# Mutating a nanobody against an archaeal glutaredoxin

The target was a glutaredoxin from Archaea.

Target sequence: MSRRVNILLQKDKVDFVLFATSTCPFCHKAKNLLSQSKLSWKSHDVRKNQKLQMEVIQMTGQRTVPAVFDTRGETPQFIGGFDDLHEFLRIEFGGEKKRGFLARFFGF

Starting nanobody, numbered sequentially along the chain: EVQLVESGGGVVQPGGSLRLSCVASRISVSTNTMAWYRQTPGNQRDWLATILKSGNRIYADSVKGRFTVSRDNAKNTVYLQMNSLRPEDTALYYCRDERDGYWGQGTLVTVSS

Predicted starting complex, target first:
């Protein structure tokens, strides 16, 4: 079922893992957002790996790239695409006391 | 005026389950990122779970595998299903609209033998 995806989610000790393509603008935006947030990441290209791409879709229900996972915890969590990642990081860095930090740091 | 009203709290034994509800008015849970937090006396509110606008669900490590956030758009309600409850889960539980920052008044959960 999701054996290939699960191996890749656990392979590197990074904060986030993305399944992406090299020509995808939102994939680049996601990587830039993570780097600007001082969060480490690893990307796996699905363009010519149809089995991997289908496993990602089967596991997540998302047919588009990027498919972004939070791998900081004991078990990986699917976040979604770029818009989901942006909202997730806004909430994580934004709170009542930290809302200004996120806007300043990310330029939003 | 936006209102978020939590309910479903109570006293439960360790290992037990509770389902919390958060009924929203004047906002739509289907178009807002919604979250659950909890607070013990003398501490800041701890984030527990979020349901994003997309429907994707994200959890704090402390509750992952035990708690499930969900929503029912027809009832404009967000739920927190809490399983395998522990004494350290004893707290006042709040829902929050993460887009605009509205809080509910909270519902008390006590896990005690």
């Amino acid at each position: 079922m999701s054996r290939r995806v699960n191996i890749l989610l656990q392979k590197d000790k990074v904060d986030f893992v993305l399944f992406a393509t090299s020509t995808c603008p939102f994939c680049h935006k996601a990587k830039n957002l993570l780097s600007q947030s001082k969060l480490s990441w690893k990307s796996h290209d699905v363009r010519k790996n149809q089995k991997l791409q289908m496993e990602v879709i089967q596991m997540t229900g998302q047919r588009t790239v990027p498919a972004v996972f939070d791998t900081r915890g004991e078990t990986p969590q699917f976040i979604g695409g770029f818009d989901d990642l942006h909202e997730f990081l806004r909430i994580e860095f934004g709170g009542e006391k930290k809302r200004g930090f996120l806007a300043r740091f990310f330029g939003f | 005026e936006v209102q978020l009203v939590e309910s479903g709290g109570g006293v439960v034994q360790p290992g037990g389950s509770l389902r919390l509800s958060c009924v929203a008015s004047r906002i739509s849970v289907s178009t807002n990122t919604m979250a659950w937090y909890r607070q013990t006396p003398g501490n800041q509110r701890d984030w527990l779970a979020t349901i994003l606008k997309s429907g994707n669900r994200i959890y704090a490590d402390s509750v992952k595998g035990r708690f499930t956030v969900s929503r029912d758009n027809a009832k404009n309600t967000v739920y927190l299903q809490m399983n395998s409850l522990r004494p350290e889960d004893t707290a006042l539980y709040y829902c929050r609209d993460e887009r605009d920052g509205y809080w509910g008044q909270g519902t008390l959960v006590t896990v005690s033998s």

All structures and binding effects described here were predicted by computation, and none was measured in the laboratory.

## 1. R96K + R99D

The first mutant changed two CDR3 residues of the nanobody: R96, which grazed the target's E96, and R99, which grazed the target's R90. It ranked better than the starting design and became the current lead, with both mutations carried forward.

D99 formed a salt bridge with R90, K96 made no lasting contact, and the nanobody's K53 gained a backbone hydrogen bond to the target's E87. Replacing a positive charge near R90 with a negative one probably helped, although the mutations were not tested separately.

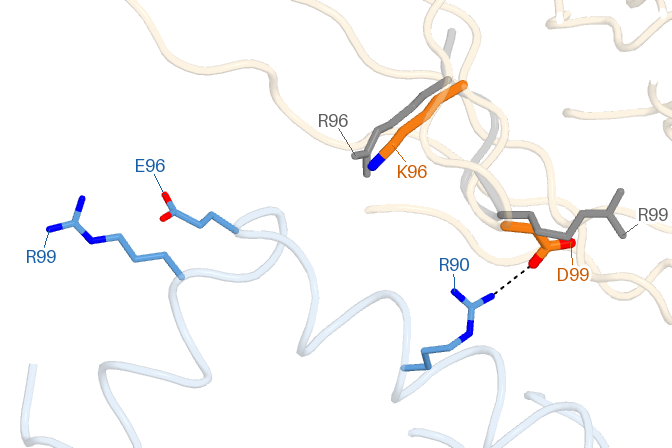
R99D and R96K near the target's R90, E96 and R99, with old side chains in gray, new ones in orange and target residues in blue. Throughout, dashed lines are the polar contacts of just the one model drawn; the text counts only contacts that most of the models share.

## 2. T33S + L52R + S54T

In CDR1, T33 hydrogen-bonded to the target's E87 and lay against E87 and I91. In CDR2, L52 rested on the target's D84 and E87, while S54 hydrogen-bonded to D84. Predicted affinity fell sharply, and the mutant was discarded.

No reliable binding arrangement emerged. Arginine might seem suited to this acidic stretch of helix, but it may have been too long for the leucine's place. Either of the other mutations could also have contributed.

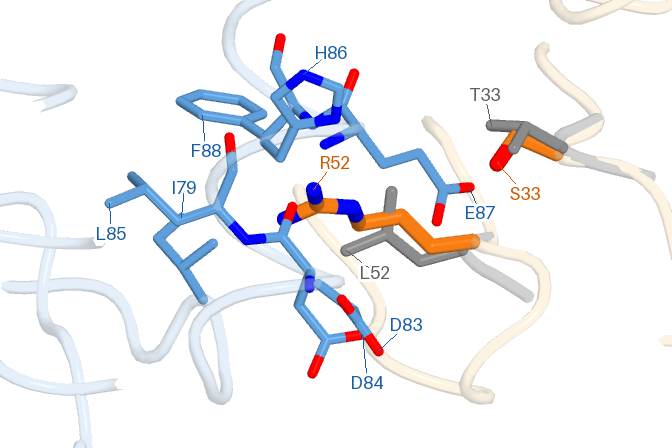
L52R and T33S, laid onto the earlier design's pose, near the target's I79 and D83 through F88.

## 3. S54K + N56R + E98N

S54 hydrogen-bonded to the target's D84, and its CDR2 neighbor N56 to the backbone of the target's I79. In CDR3, E98 lay against the target's I91 and made a backbone hydrogen bond to R90. This mutant ranked far worse than the current lead.

The complex could not be modelled with confidence. Three hydrogen-bonding positions had changed together, two of them to long basic side chains, so the cause could not be assigned.

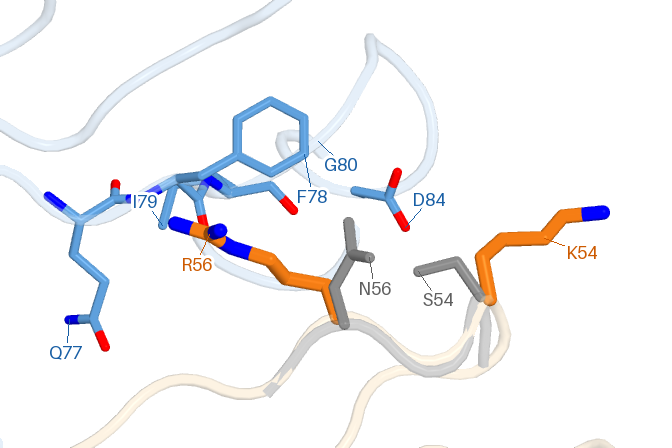
N56R and S54K, laid onto the earlier design's pose, near the target's Q77 through G80 and D84.

## 4. K53Y + E98Y

Tyrosines replaced K53, which contacted the target's E87 in CDR2, and E98, which met the target's R90 and I91. The modelled interaction became much weaker, and neither was kept.

Y53 preserved the contacts with E87, and both it and the nanobody's T33 gained hydrogen bonds to R90. Y98 still reached I91 but lost the backbone bond to R90. That loss, or the removal of charges complementary to E87 and R90, may have outweighed the additions.

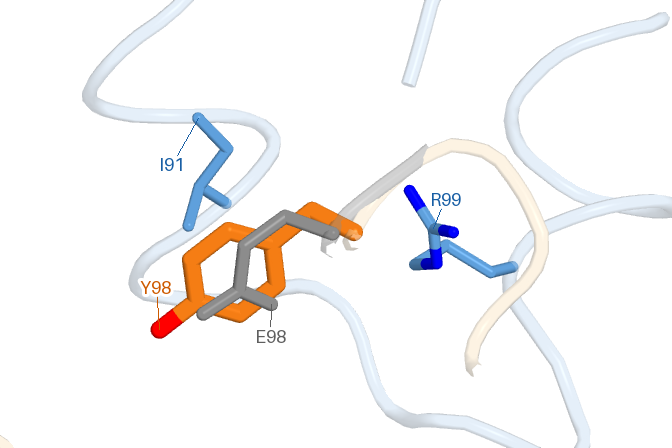
E98Y near the target's I91 and R99, with the old binder laid onto the new pose.

## 5. K53N + N56H

Both mutations lay in CDR2, where K53 met the target's E87 and N56 hydrogen-bonded to the backbone of the target's I79. A large fall in predicted affinity followed, leaving the current lead in place.

The mutant's position on the target was uncertain. A histidine ring may have fitted the target's strand less well than the asparagine amide, but its effect was not separated from that of K53N.

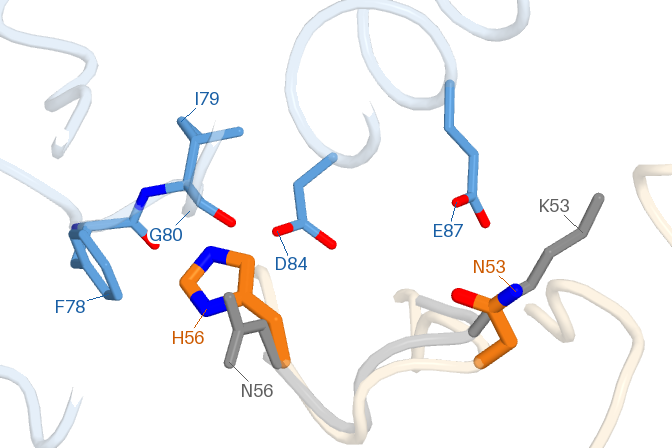
N56H and K53N, laid onto the earlier design's pose, near the target's F78, I79, G80, D84 and E87.

## 6. L52Y + S54Y

L52 sat against the target's D84 and E87, and S54 offered its hydroxyl to D84. With tyrosine at both positions, the nanobody ranked far worse and was set aside.

No trustworthy complex was obtained. The loop ran close to the target's helix here and plausibly lacked room for the aromatic rings.

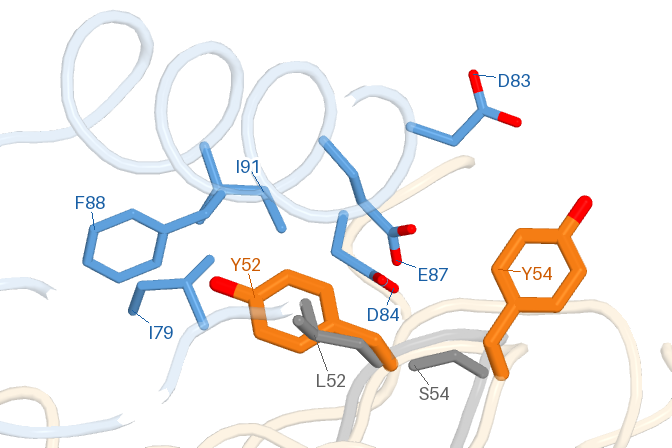
L52Y and S54Y, laid onto the earlier design's pose, near the target's I79, D83, D84, E87, F88 and I91.

## 7. K53T + R57Q + I58L

Within CDR2, K53 contacted the target's E87, R57 brushed Q77, and I58 nestled among the target's Q77, I79 and F88. Predicted affinity was essentially unchanged, so the current lead was retained.

T53 kept the lysine's contacts and added a hydrogen bond to E87, while Q57 and L58 touched the same residues as their predecessors. The nanobody's L52 lost contact with D84. Leucine apparently served the largely hydrophobic patch much as isoleucine had, though small gains and losses may have cancelled.

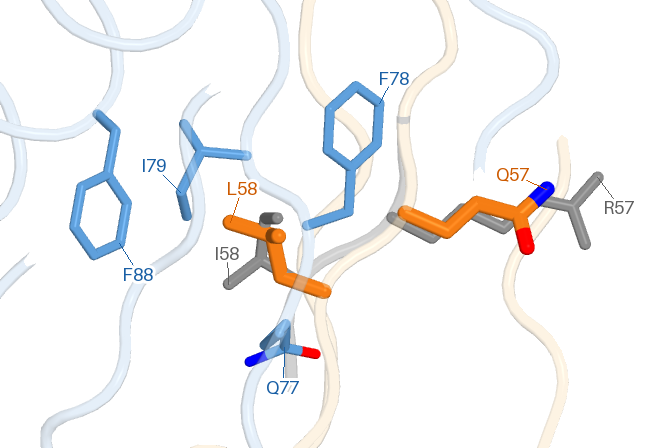
I58L and R57Q beside the target's Q77, F78, I79 and F88.

## 8. R57Y + I58F

Aromatic residues replaced R57, at the fringe of the target's Q77, and I58, which lay against Q77, I79 and F88. The modelled interaction weakened greatly, and the pair was dropped.

The binding arrangement became unreliable. Since a mutant carrying leucine at 58 had been tolerated, phenylalanine may have been too bulky, although Y57 could share the responsibility.

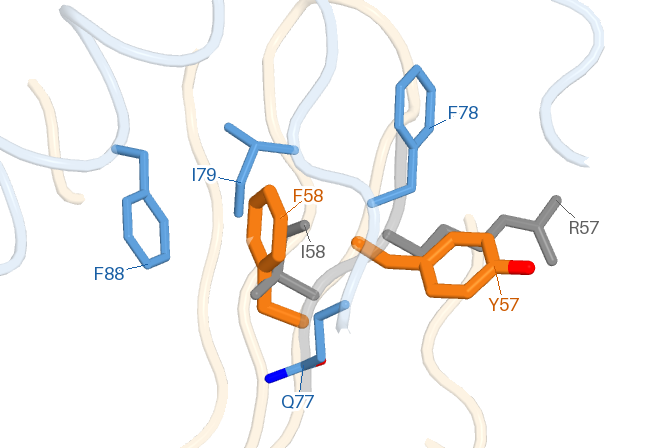
I58F and R57Y beside the target's Q77, F78, I79 and F88.

## 9. E98L

This single mutation removed the CDR3 glutamate that lay against the target's I91 and made a backbone hydrogen bond to R90. It ranked far worse than the current lead.

Leucine retained contact with I91, but the hydrogen bond disappeared and the nanobody shifted on the target. A hydrophobic partner for I91 was seemingly not enough, and the glutamate may have helped to position the loop beside the positive R90.

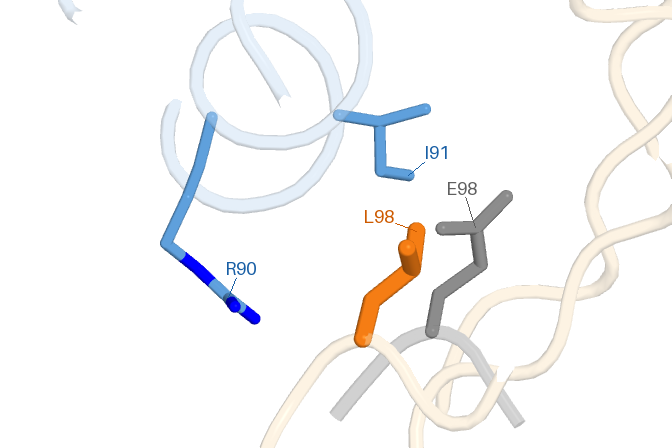
E98L beside the target's R90 and I91.

## 10. N56R

N56, which hydrogen-bonded to the backbone of the target's I79, was now changed alone. Predicted affinity fell, and asparagine was retained.

R56 kept that bond, lay against the target's F78 and I79, hydrogen-bonded to Q62 and formed a salt bridge with D84. These contacts did not explain the decline, though confining a flexible, charged side chain can be costly. The loss was milder than in mutant 3, suggesting that S54K or E98N had added to the damage there.

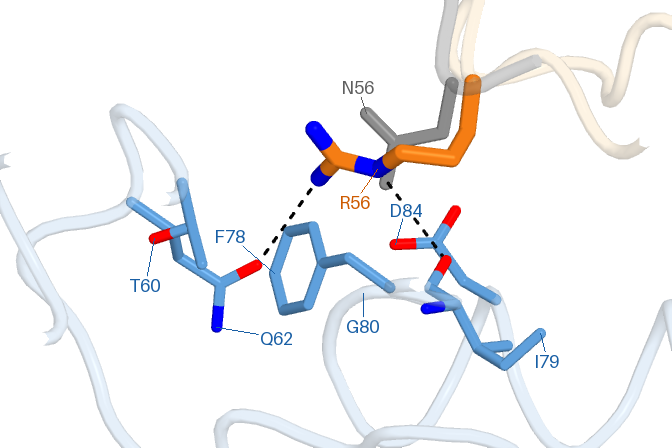
N56R among the target's T60, Q62, F78, I79, G80 and D84.

## 11. K53R + D99S

K53 lay against the target's E87 and made a backbone hydrogen bond to it, while D99 formed the salt bridge with the target's R90. The modelled interaction grew weaker, and the current lead stood.

R53 gained a salt bridge with E87 but lost the backbone bond, and S99 only skimmed E87 and R90. Elsewhere in the nanobody, N56 gained contact with F78 and L52 lost contact with E87. Together with mutant 1, this suggested that the aspartate's pairing with R90 was useful, though neither mutant isolated it.

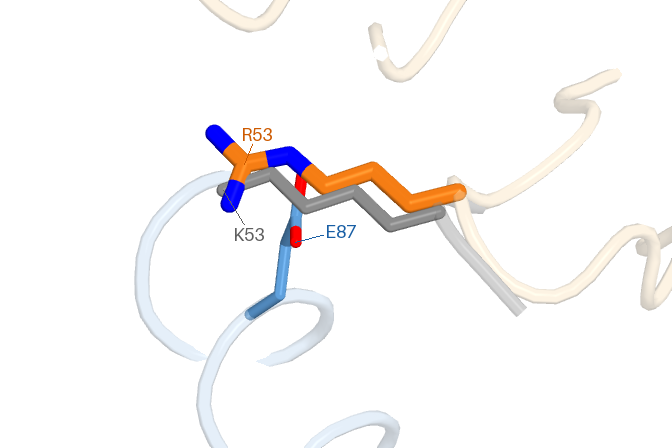
K53R beside the target's E87.

## 12. T33M

Methionine replaced the CDR1 threonine that hydrogen-bonded to the target's E87 and rested against E87 and I91. The mutant ranked worse and was not carried forward.

M33 touched both residues but made no hydrogen bond. The nanobody's L52 also lost contact with E87, and K53 lost its backbone bond to it. The longer side chain may therefore have disturbed the neighboring CDR2.

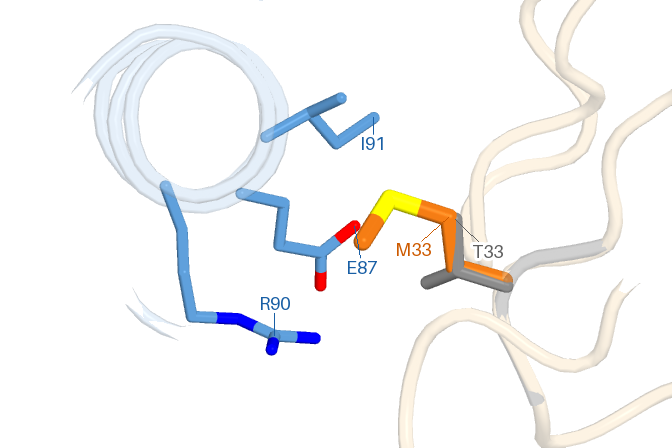
T33M near the target's E87, R90 and I91, with the old binder laid onto the new pose.

## 13. T33P + I58V + Y59M

T33 contacted the target's E87 and I91, I58 lay among Q77, I79 and F88, and Y59 in CDR2 made a backbone hydrogen bond to the target's Q77. Predicted affinity rose, and this triple mutant became the current lead.

P33 kept both contacts without the hydrogen bond, implying that compactness mattered more than the hydroxyl. V58 no longer reached I79, and M59 preserved the backbone bond. The nanobody's K53 gained a salt bridge with E87, which may have helped, although D99 came close to that same negative charge. No single mutation could be credited.

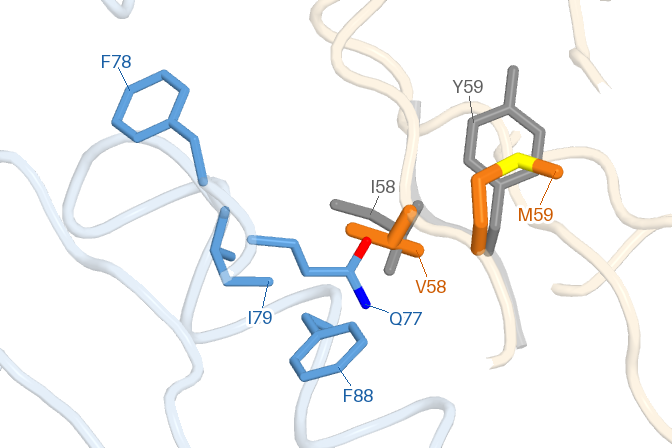
I58V and Y59M beside the target's Q77, F78, I79 and F88.

## 14. T50V

T50, in CDR2, made only marginal contact with the target's I91. Changing it to valine strengthened the modelled interaction, and this mutant took over as the current lead.

V50 lightly touched F88 as well as I91, and the nanobody's V58 gained contact with I79. Valine resembles threonine in shape but has a methyl in place of the hydroxyl, which probably suited these nonpolar surroundings without crowding them.

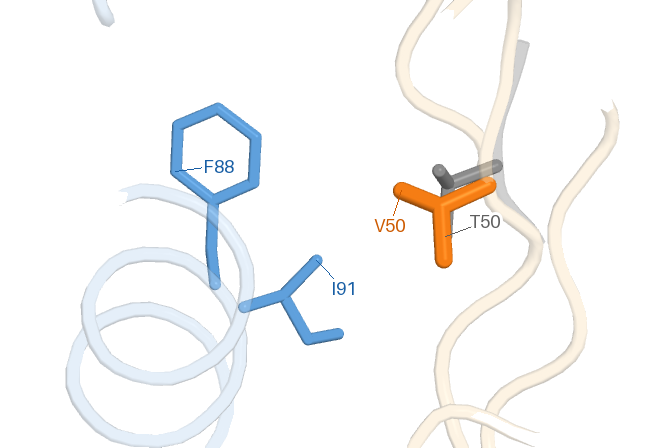
T50V beside the target's F88 and I91.

## 15. V50I + V58Q + E98Y

V50 bordered the target's F88 and I91, V58 lay against Q77, I79 and F88, and E98 met R90 and I91. The mutant ranked far worse than the current lead and was discarded.

Its placement on the target could not be established. Every earlier mutant lacking E98 had also fallen far, and a polar glutamine probably suited the patch at 58 poorly. The effect of V50I remained unknown.

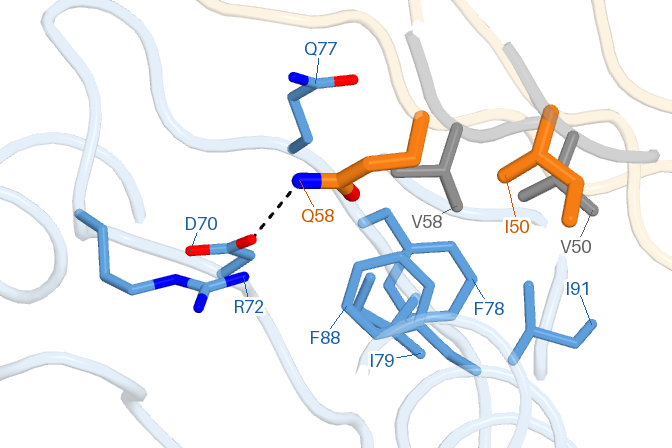
V58Q and V50I near the target's D70, R72, Q77, F78, I79, F88 and I91.

## 16. S54T + V58I + K96N

S54 hydrogen-bonded to the target's D84, V58 sat among Q77, I79 and F88, and K96 grazed the target's E96. Predicted affinity dropped steeply, and none of these mutations was kept.

T54 retained the hydrogen bond and pressed against D84, I58 matched the valine's contacts, and N96 had no stable partner. The contacts offered little explanation. Crowding at 54 was one possibility, since every mutant that enlarged this serine ranked far worse, though always alongside other mutations.

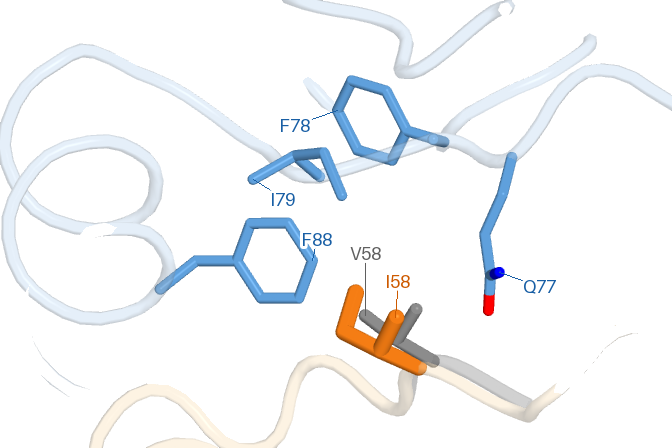
V58I beside the target's Q77, F78, I79 and F88.

## The best design and what the predictions favored

Mutant 14 was the best overall, carrying T33P + T50V + I58V + Y59M + R96K + R99D. It ranked far better than the starting nanobody, and its interface was predicted with confidence.

Final sequence: EVQLVESGGGVVQPGGSLRLSCVASRISVSTNPMAWYRQTPGNQRDWLAVILKSGNRVMADSVKGRFTVSRDNAKNTVYLQMNSLRPEDTALYYCKDEDDGYWGQGTLVTVSS

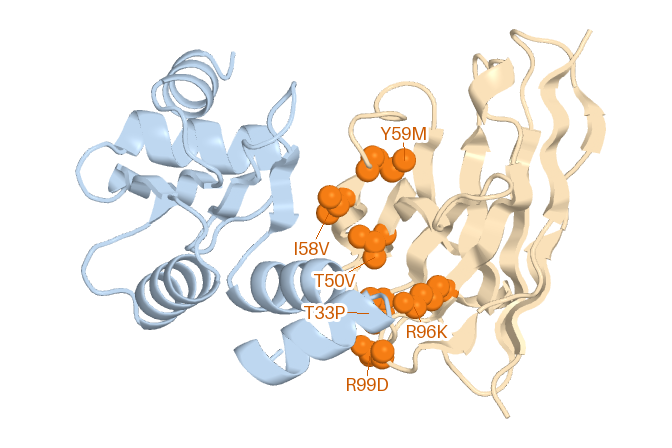
The whole final complex, with the target in pale blue, the nanobody in pale orange and side chains that differ from the start as orange spheres.

Along the target's helix, the predictions favored complementary polar groups: the nanobody's small S54 hydrogen-bonding to D84, K53 pairing with E87, and acidic E98 and D99 near R90. E98 had the clearest support, since every mutant that replaced it ranked far worse, including a single mutant.

Around the target's I79, F88 and I91, they favored compact nonpolar side chains, namely P33, V50, L52 and V58, accompanied by the framework's W47 against F88. The target's strand was held by hydrogen bonds from N56 to the backbone of I79 and from the backbone of residue 59 to Q77. The unmutated framework residues D61 and K64 bonded to the adjoining target loop at E74 and T75.

The predictions disfavored long side chains at 33 and 56 and the loss of E98. Less certainly, because these changes came only in combinations, they also argued against bulk at 52 and 54 and an aromatic or polar residue at 58. Overall they favored a close fit and matched charges over larger side chains that merely added contacts.